# Side-chain swaps in a minibinder against a TGS domain

The target was the TGS domain of threonine--tRNA ligase from *Acidobacterium capsulatum*.

Target sequence: KQIQVTLPDGTVKTFPAGTTPFQVAESISPRLAQAAVVARIQTTQPAAATVTAGSEADSKTASEAAMYSAADPGAPRLVDLSTPLEEDVQLALLT

Starting minibinder: SAYRRFMRIRRRALANPDFRATGVSPDEAFRDFRAKFRAAQPGISEMEIVALFRGMLKNKFPSMRAALDRD

Backbone model:
């Protein structure tokens, strides 16, 4: 299986599933691989995960429910450079 | 807790010659790391920050990897 890794400049590179952020950094340059400390990844957020309460009253109630639901698929998260990537992601290498 | 996990990592860093050679205390290194990545991801938990710090040490100081993996 192949995954698409989108870099901050919009470039998309293809890698085998299981590729790590360190390996992605190496493919760009050994200097980047040595300088990077952590990676930020984000998967595509499905539209159906969005809370779409339209009224202000519904928004207030929905906000409390969303707080307890912890629904954040596709939110950016920091991972260490040895974390295997198993799906398409937006990836930033942080130095 | 995140504190207990950090304290184990701290012990390993203090004992490691390669880390000691940097001249930076693990407390200062962690404080700076935490500040940077809390800014990079608001809402990140202390447990997640400690896990990232451990991963960074394993990658930057391979001589520490075996000790950190035992924890």
């Amino acid at each position: 299986k192949q995954i698409q890794v989108t870099l901050p400049d919009g470039t998309v590179k293809t890698f085998p599933a299981g590729t790590t952020p360190f390996q992605v950094a190496e493919s760009i340059s050994p200097r980047l691989a040595q300088a990077a400390v952590v990676a930020r990844i984000q998967t595509t957020q499905p539209a159906a995960a969005t809370v779409t309460a339209g009224s202000e009253a519904d928004s207030k109630t929905a906000s409390e429910a969303a707080m307890y639901s912890a629904a954040d698929p596709g939110a950016p998260r920091l991972v260490d450079l040895s974390t295997p990537l198993e799906e398409d992601v937006q990836l930033a290498l942080l130095t | 807790s995140a504190y207990r996990r950090f304290m184990r990592i701290r012990r390993r860093a203090l004992a490691n010659p390669d880390f000691r050679a940097t001249g930076v205390s693990p407390d200062e290194a962690f404080r700076d790391f935490r500040a940077k990545f809390r800014a990079a991801q608001p809402g990140i938990s202390e447990m997640e920050i400690v896990a990232l710090f451990r991963g960074m040490l394993k990658n930057k100081f391979p001589s520490m990897r075996a000790a950190l993996d035992r924890d």

All structures and outcomes described here were computed, and none was measured in an experiment.

## Trial 1: F37->Y

The binder's F37, on helix 3, lay against target V37, V38, L78 and L94. Swapping it for tyrosine was predicted to weaken binding. The ring kept the same neighbours, but binder L52 lost touch with target V38. The added hydroxyl probably sat poorly in such a hydrophobic patch, and the starting design remained the incumbent.

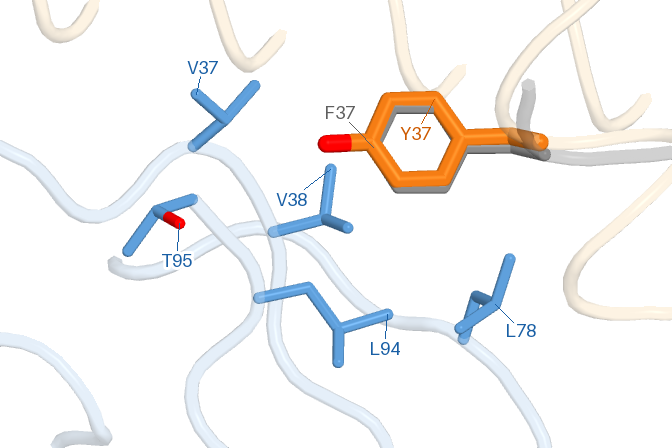
F37->Y beside target V37, V38, L78, L94 and T95, with the old side chain gray, the new one orange and target residues blue. Each close-up shows one of several predicted models, with close polar atoms joined by dashes; the discussion ignores those that don't recur across predictions.

## Trial 2: Q41->E

Q41, in the binder loop after helix 3, rested on target R77 and L78 and hydrogen-bonded to the L78 backbone. With glutamate there, predicted binding weakened. E41 stayed against L78 and formed a salt bridge with target R40, but the backbone bond disappeared, as did some contacts made by binder F37, A40 and K60. Glutamate lacks the amide's hydrogen-bond donor, and the charge pair apparently did not compensate.

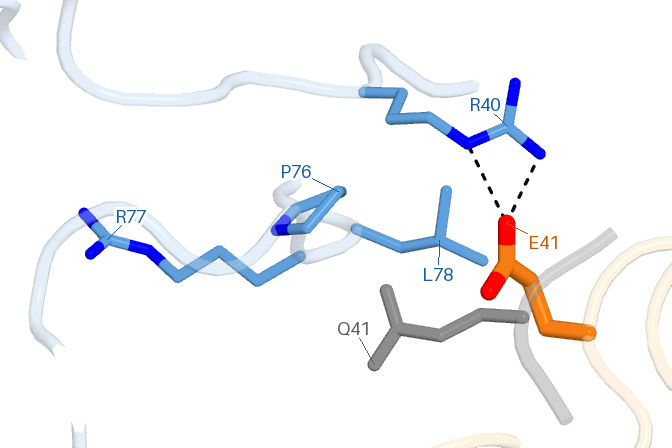
Q41->E with target R40, P76, R77 and L78.

## Trial 3: G55->H

On binder helix 4, G55 only grazed target D80. Histidine was predicted to weaken binding greatly, and the binder could no longer be placed reliably. The helix may pass too close to the target here to admit a ring.

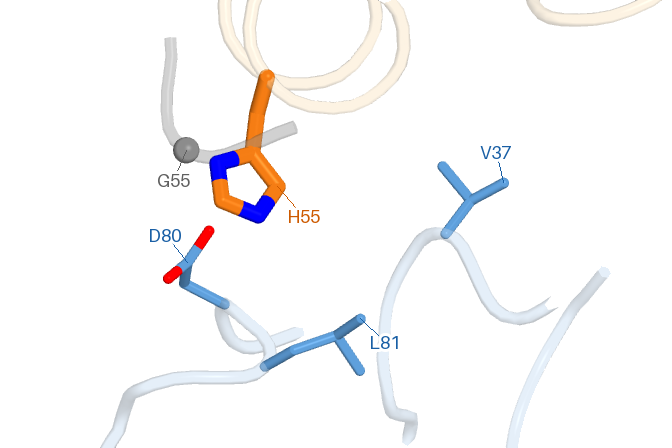
G55->H with target V37, D80 and L81.

## Trial 4: N16->S

N16 sat in a binder loop and had no consistent contact with the target. The swap to serine weakened binding in the prediction. S16 made no lasting contact either, while binder L52 slipped off target V38. The contacts do not explain how the swap acted.

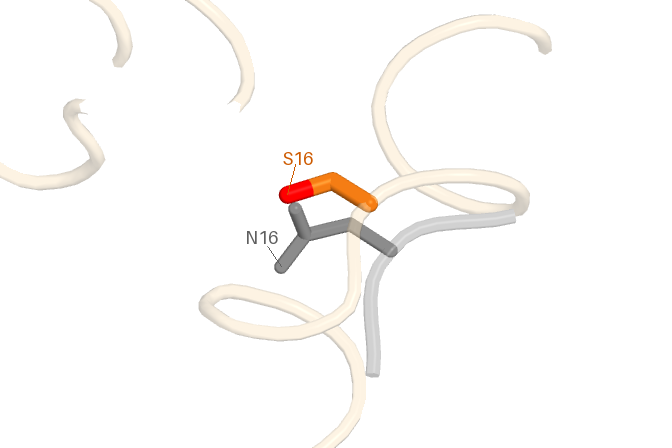
N16->S, with no target residue near enough to draw.

## Trial 5: L52->N

From helix 4, binder L52 nestled among target V38, L78, V79 and D80. Predicted binding was far weaker with asparagine, and no dependable arrangement of the complex emerged. A polar amide was presumably a poor substitute for leucine on this largely nonpolar surface.

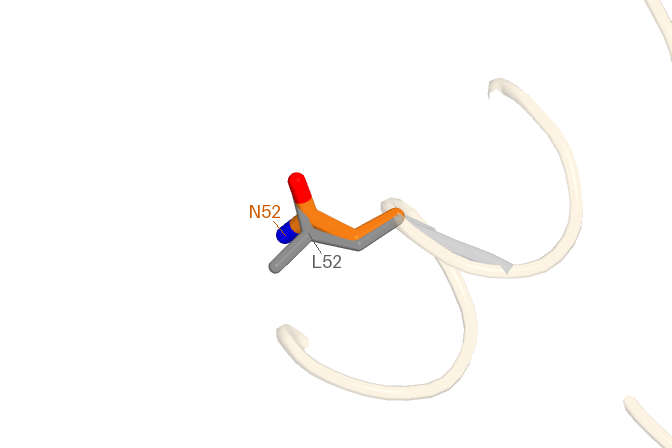
L52->N, with the old binder overlaid on the new pose and no target residue within drawing range.

## Trial 6: A40->W

Binder A40, on helix 3, used its backbone to hydrogen-bond with target R40. Tryptophan was predicted to weaken binding sharply. The binder's position became uncertain, most likely because the indole needed more room than the site offered.

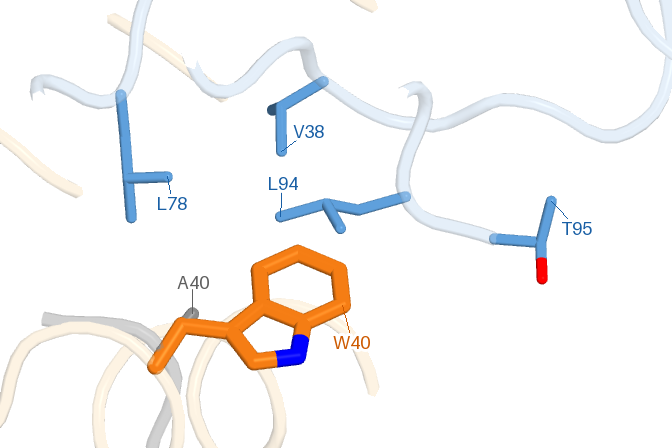
A40->W with target V38, L78, L94 and T95, the old binder overlaid on the new pose.

## Trial 7: M7->E

M7, on binder helix 1, had no regular partner on the target. Glutamate left predicted binding essentially unchanged. E7 found no partner either, as would suit a position outside the interface, and the swap was not kept.

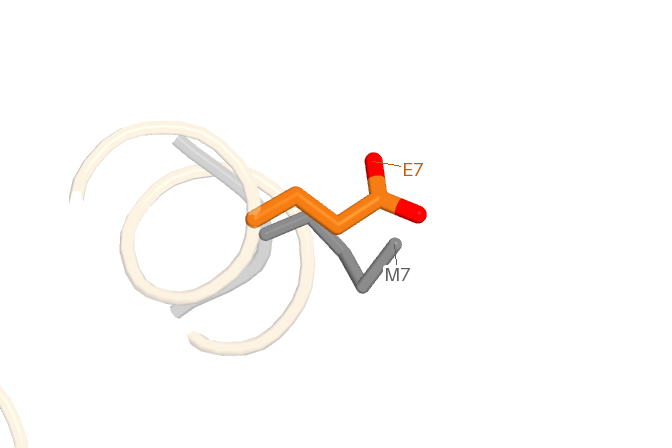
M7->E, with no target residue close enough to show.

## Trial 8: A40->D

Aspartate next replaced binder A40, whose backbone bonded to target R40. The prediction was a slight weakening of binding. D40 formed a salt bridge with R40, while binder Q41 moved its hydrogen bond from the backbone of target L78 to that of P76. Binder L52 also lost target V38, and binder K60 lost its bond to target A36. Accommodating a side chain larger than alanine may have nudged the rest of the interface.

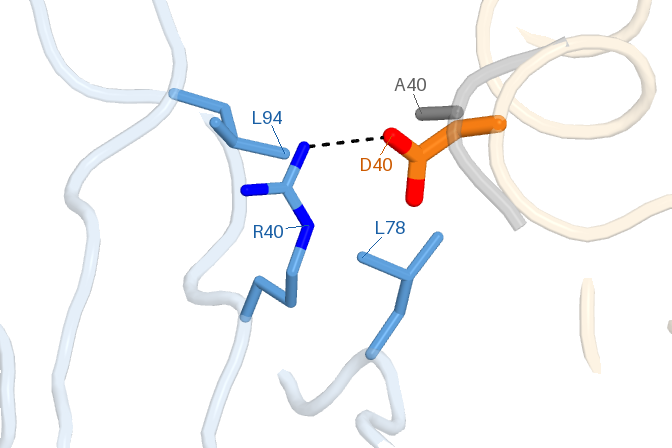
A40->D with target R40, L78 and L94.

## Trial 9: Q41->Y

Tyrosine took the place of binder Q41, which touched target R77 and L78 and bonded to the latter's backbone. Binding was predicted to weaken greatly, and the resulting pose was too uncertain to interpret. Taken with the glutamate trial, this suggested that the site favors a slim, neutral amide.

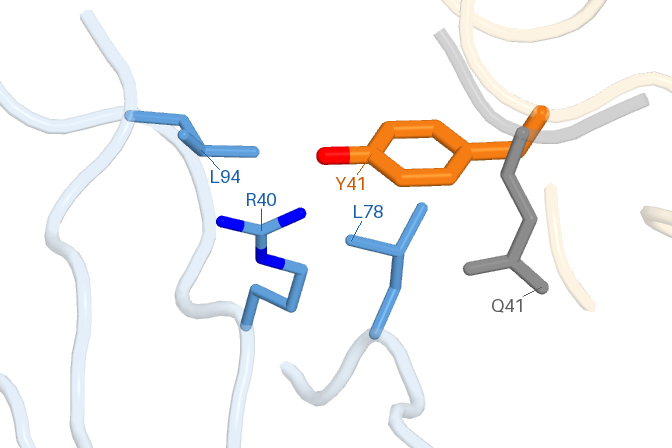
Q41->Y with target R40, L78 and L94, the old binder superposed on the new pose.

## Trial 10: K36->S

Binder K36 reached from helix 3 to hydrogen-bond with the backbone of target T95. Shortening it to serine severely weakened predicted binding and left the docking in doubt. Serine was probably too short to bridge that gap.

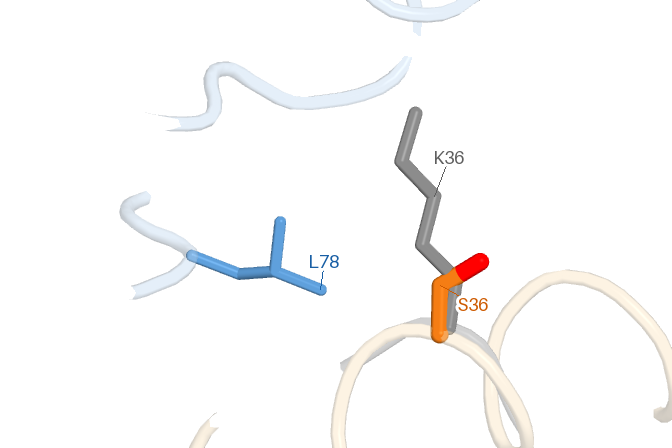
K36->S with target L78, the old binder superposed on the new pose.

## Trial 11: K60->Q

K60, on binder helix 4, hydrogen-bonded to the backbone of target Q34 and A36. Glutamine was predicted to weaken binding, so the starting design was still the incumbent. Glutamine offers less reach and less hydrocarbon than lysine, but without a trustworthy pose that explanation is only a guess.

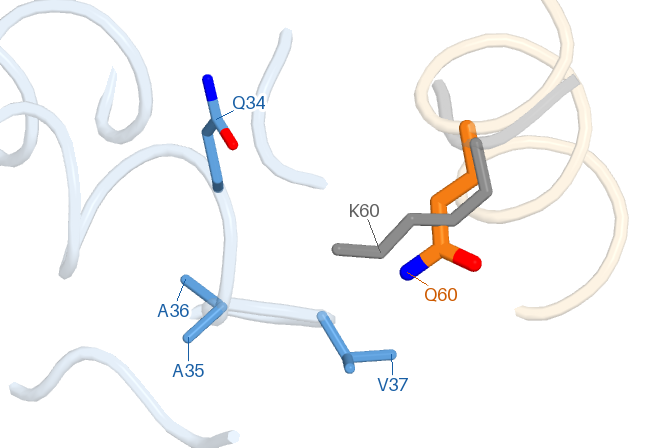
K60->Q with target Q34, A35, A36 and V37.

## Trial 12: M56->Y

Binder M56 leaned from helix 4 onto target V37. Tyrosine was predicted to strengthen binding, and this design became the incumbent. Y56 lay on the same valine, perhaps covering it better with a rigid ring than a flexible chain could. Binder K60 lost its bonds to target Q34 and A36, which suggested they were dispensable.

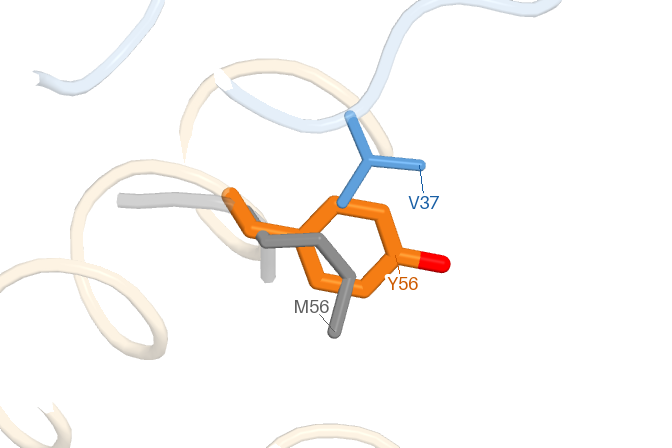
M56->Y with target V37.

## Trial 13: K60->R

In the Y56 incumbent, binder K60 merely brushed target Q34. Swapping in arginine weakened predicted binding, and lysine stayed. R60 bonded to the backbone of target Q34 and A36, and binder Q41 gained contact with target R77, but binder L52 came away from target V38. That loss, also seen in trials 1, 4 and 8, may have outweighed the new hydrogen bonds.

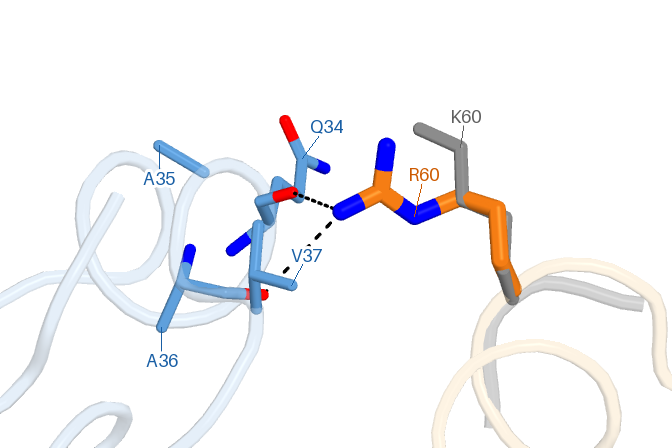
K60->R with target Q34, A35, A36 and V37.

## Trial 14: F33->L

The ring of binder F33, on helix 3, covered target V37 and V38. Predicted binding strengthened with leucine, which joined Y56 in the incumbent. L33 only skimmed V37, and binder F37 lost target L94. However, binder A40 now met target L78, and binder K60 regained its bond to the backbone of target Q34. The smaller side chain may have let helix 3 settle more comfortably.

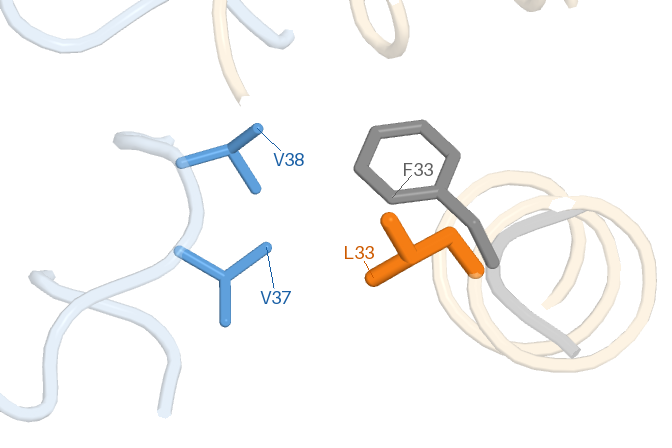
F33->L with target V37 and V38.

## Trial 15: K60->R

In the incumbent carrying L33 and Y56, binder K60 bonded to the backbone of target Q34 and A36. Arginine made no appreciable difference to predicted binding and was not carried forward. R60 made the same bonds, while binder K36 lost its bond to target T95 and binder F37 left target V37. In neither background did arginine seem to offer anything over lysine.

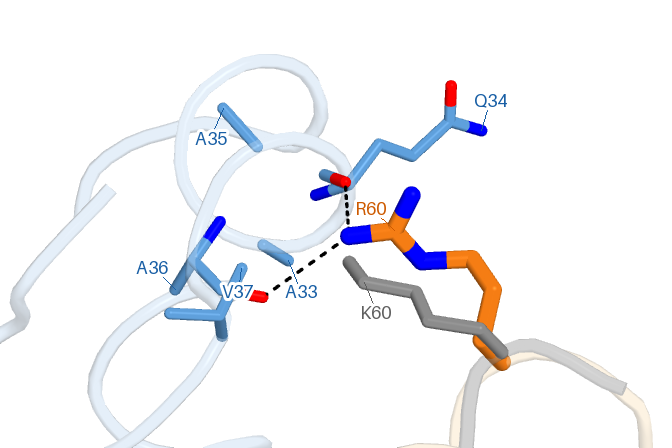
K60->R with target A33, Q34, A35, A36 and V37.

## Trial 16: K60->F

Phenylalanine replaced binder K60, which was still hydrogen-bonded to the backbone of target Q34 and A36. The swap was predicted to strengthen binding slightly and was kept. F60 lay against target F22, Q34 and L81, binder N59 gained a hydrogen bond to target S82, and binder F37 lost target V37. Covering the nonpolar F22 and L81 was probably worth a little more than polar bonds that compete with water.

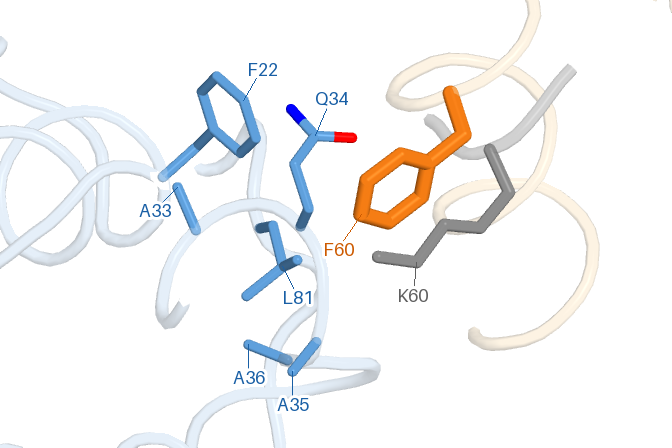
K60->F with target F22, A33, Q34, A35, A36 and L81.

## F33->L, M56->Y and K60->F together

The best design carried these three swaps. It was predicted to bind far more strongly than the starting design, with a confidently modelled interface.

Final sequence: SAYRRFMRIRRRALANPDFRATGVSPDEAFRDLRAKFRAAQPGISEMEIVALFRGYLKNFFPSMRAALDRD

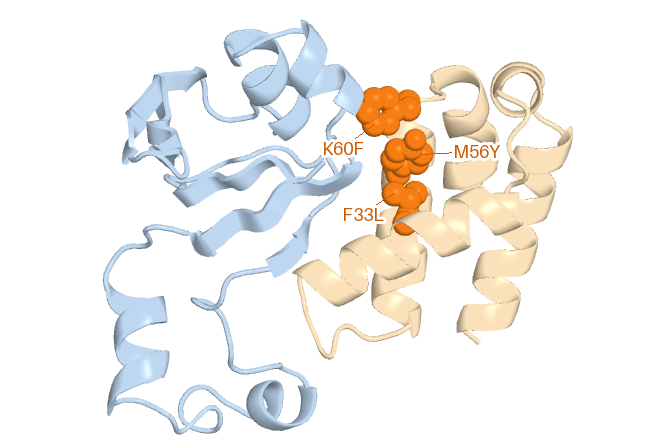
The whole final complex, with the target pale blue, the binder pale orange and the side chains changed from the start as orange spheres.

## What the target wants from a binder

The predictions favored hydrophobic cover for the target's strand residues V37, V38, L78 and V79, supplied by binder helices 3 and 4. That meant leucine at binder positions 33 and 52, phenylalanine at 37 and tyrosine at 56. Phenylalanine at 60 added a small benefit, reaching target F22 and L81 alongside binder N59.

Around this patch, they favored the binder's long K36 and neutral Q41, bonded to the backbone of target T95 and L78 respectively, and small residues at binder positions 40 and 55. Binder N59 bonded to target S82 but was never varied.

They disfavored bulky rings at binder positions 40, 41 and 55, added polarity at 37 or 52, a short side chain at 36, and glutamine at 60, where arginine also brought no gain. Acidic residues at 40 or 41 paired with target R40, but each came with lost contacts elsewhere and weaker predicted binding, slightly so at 40.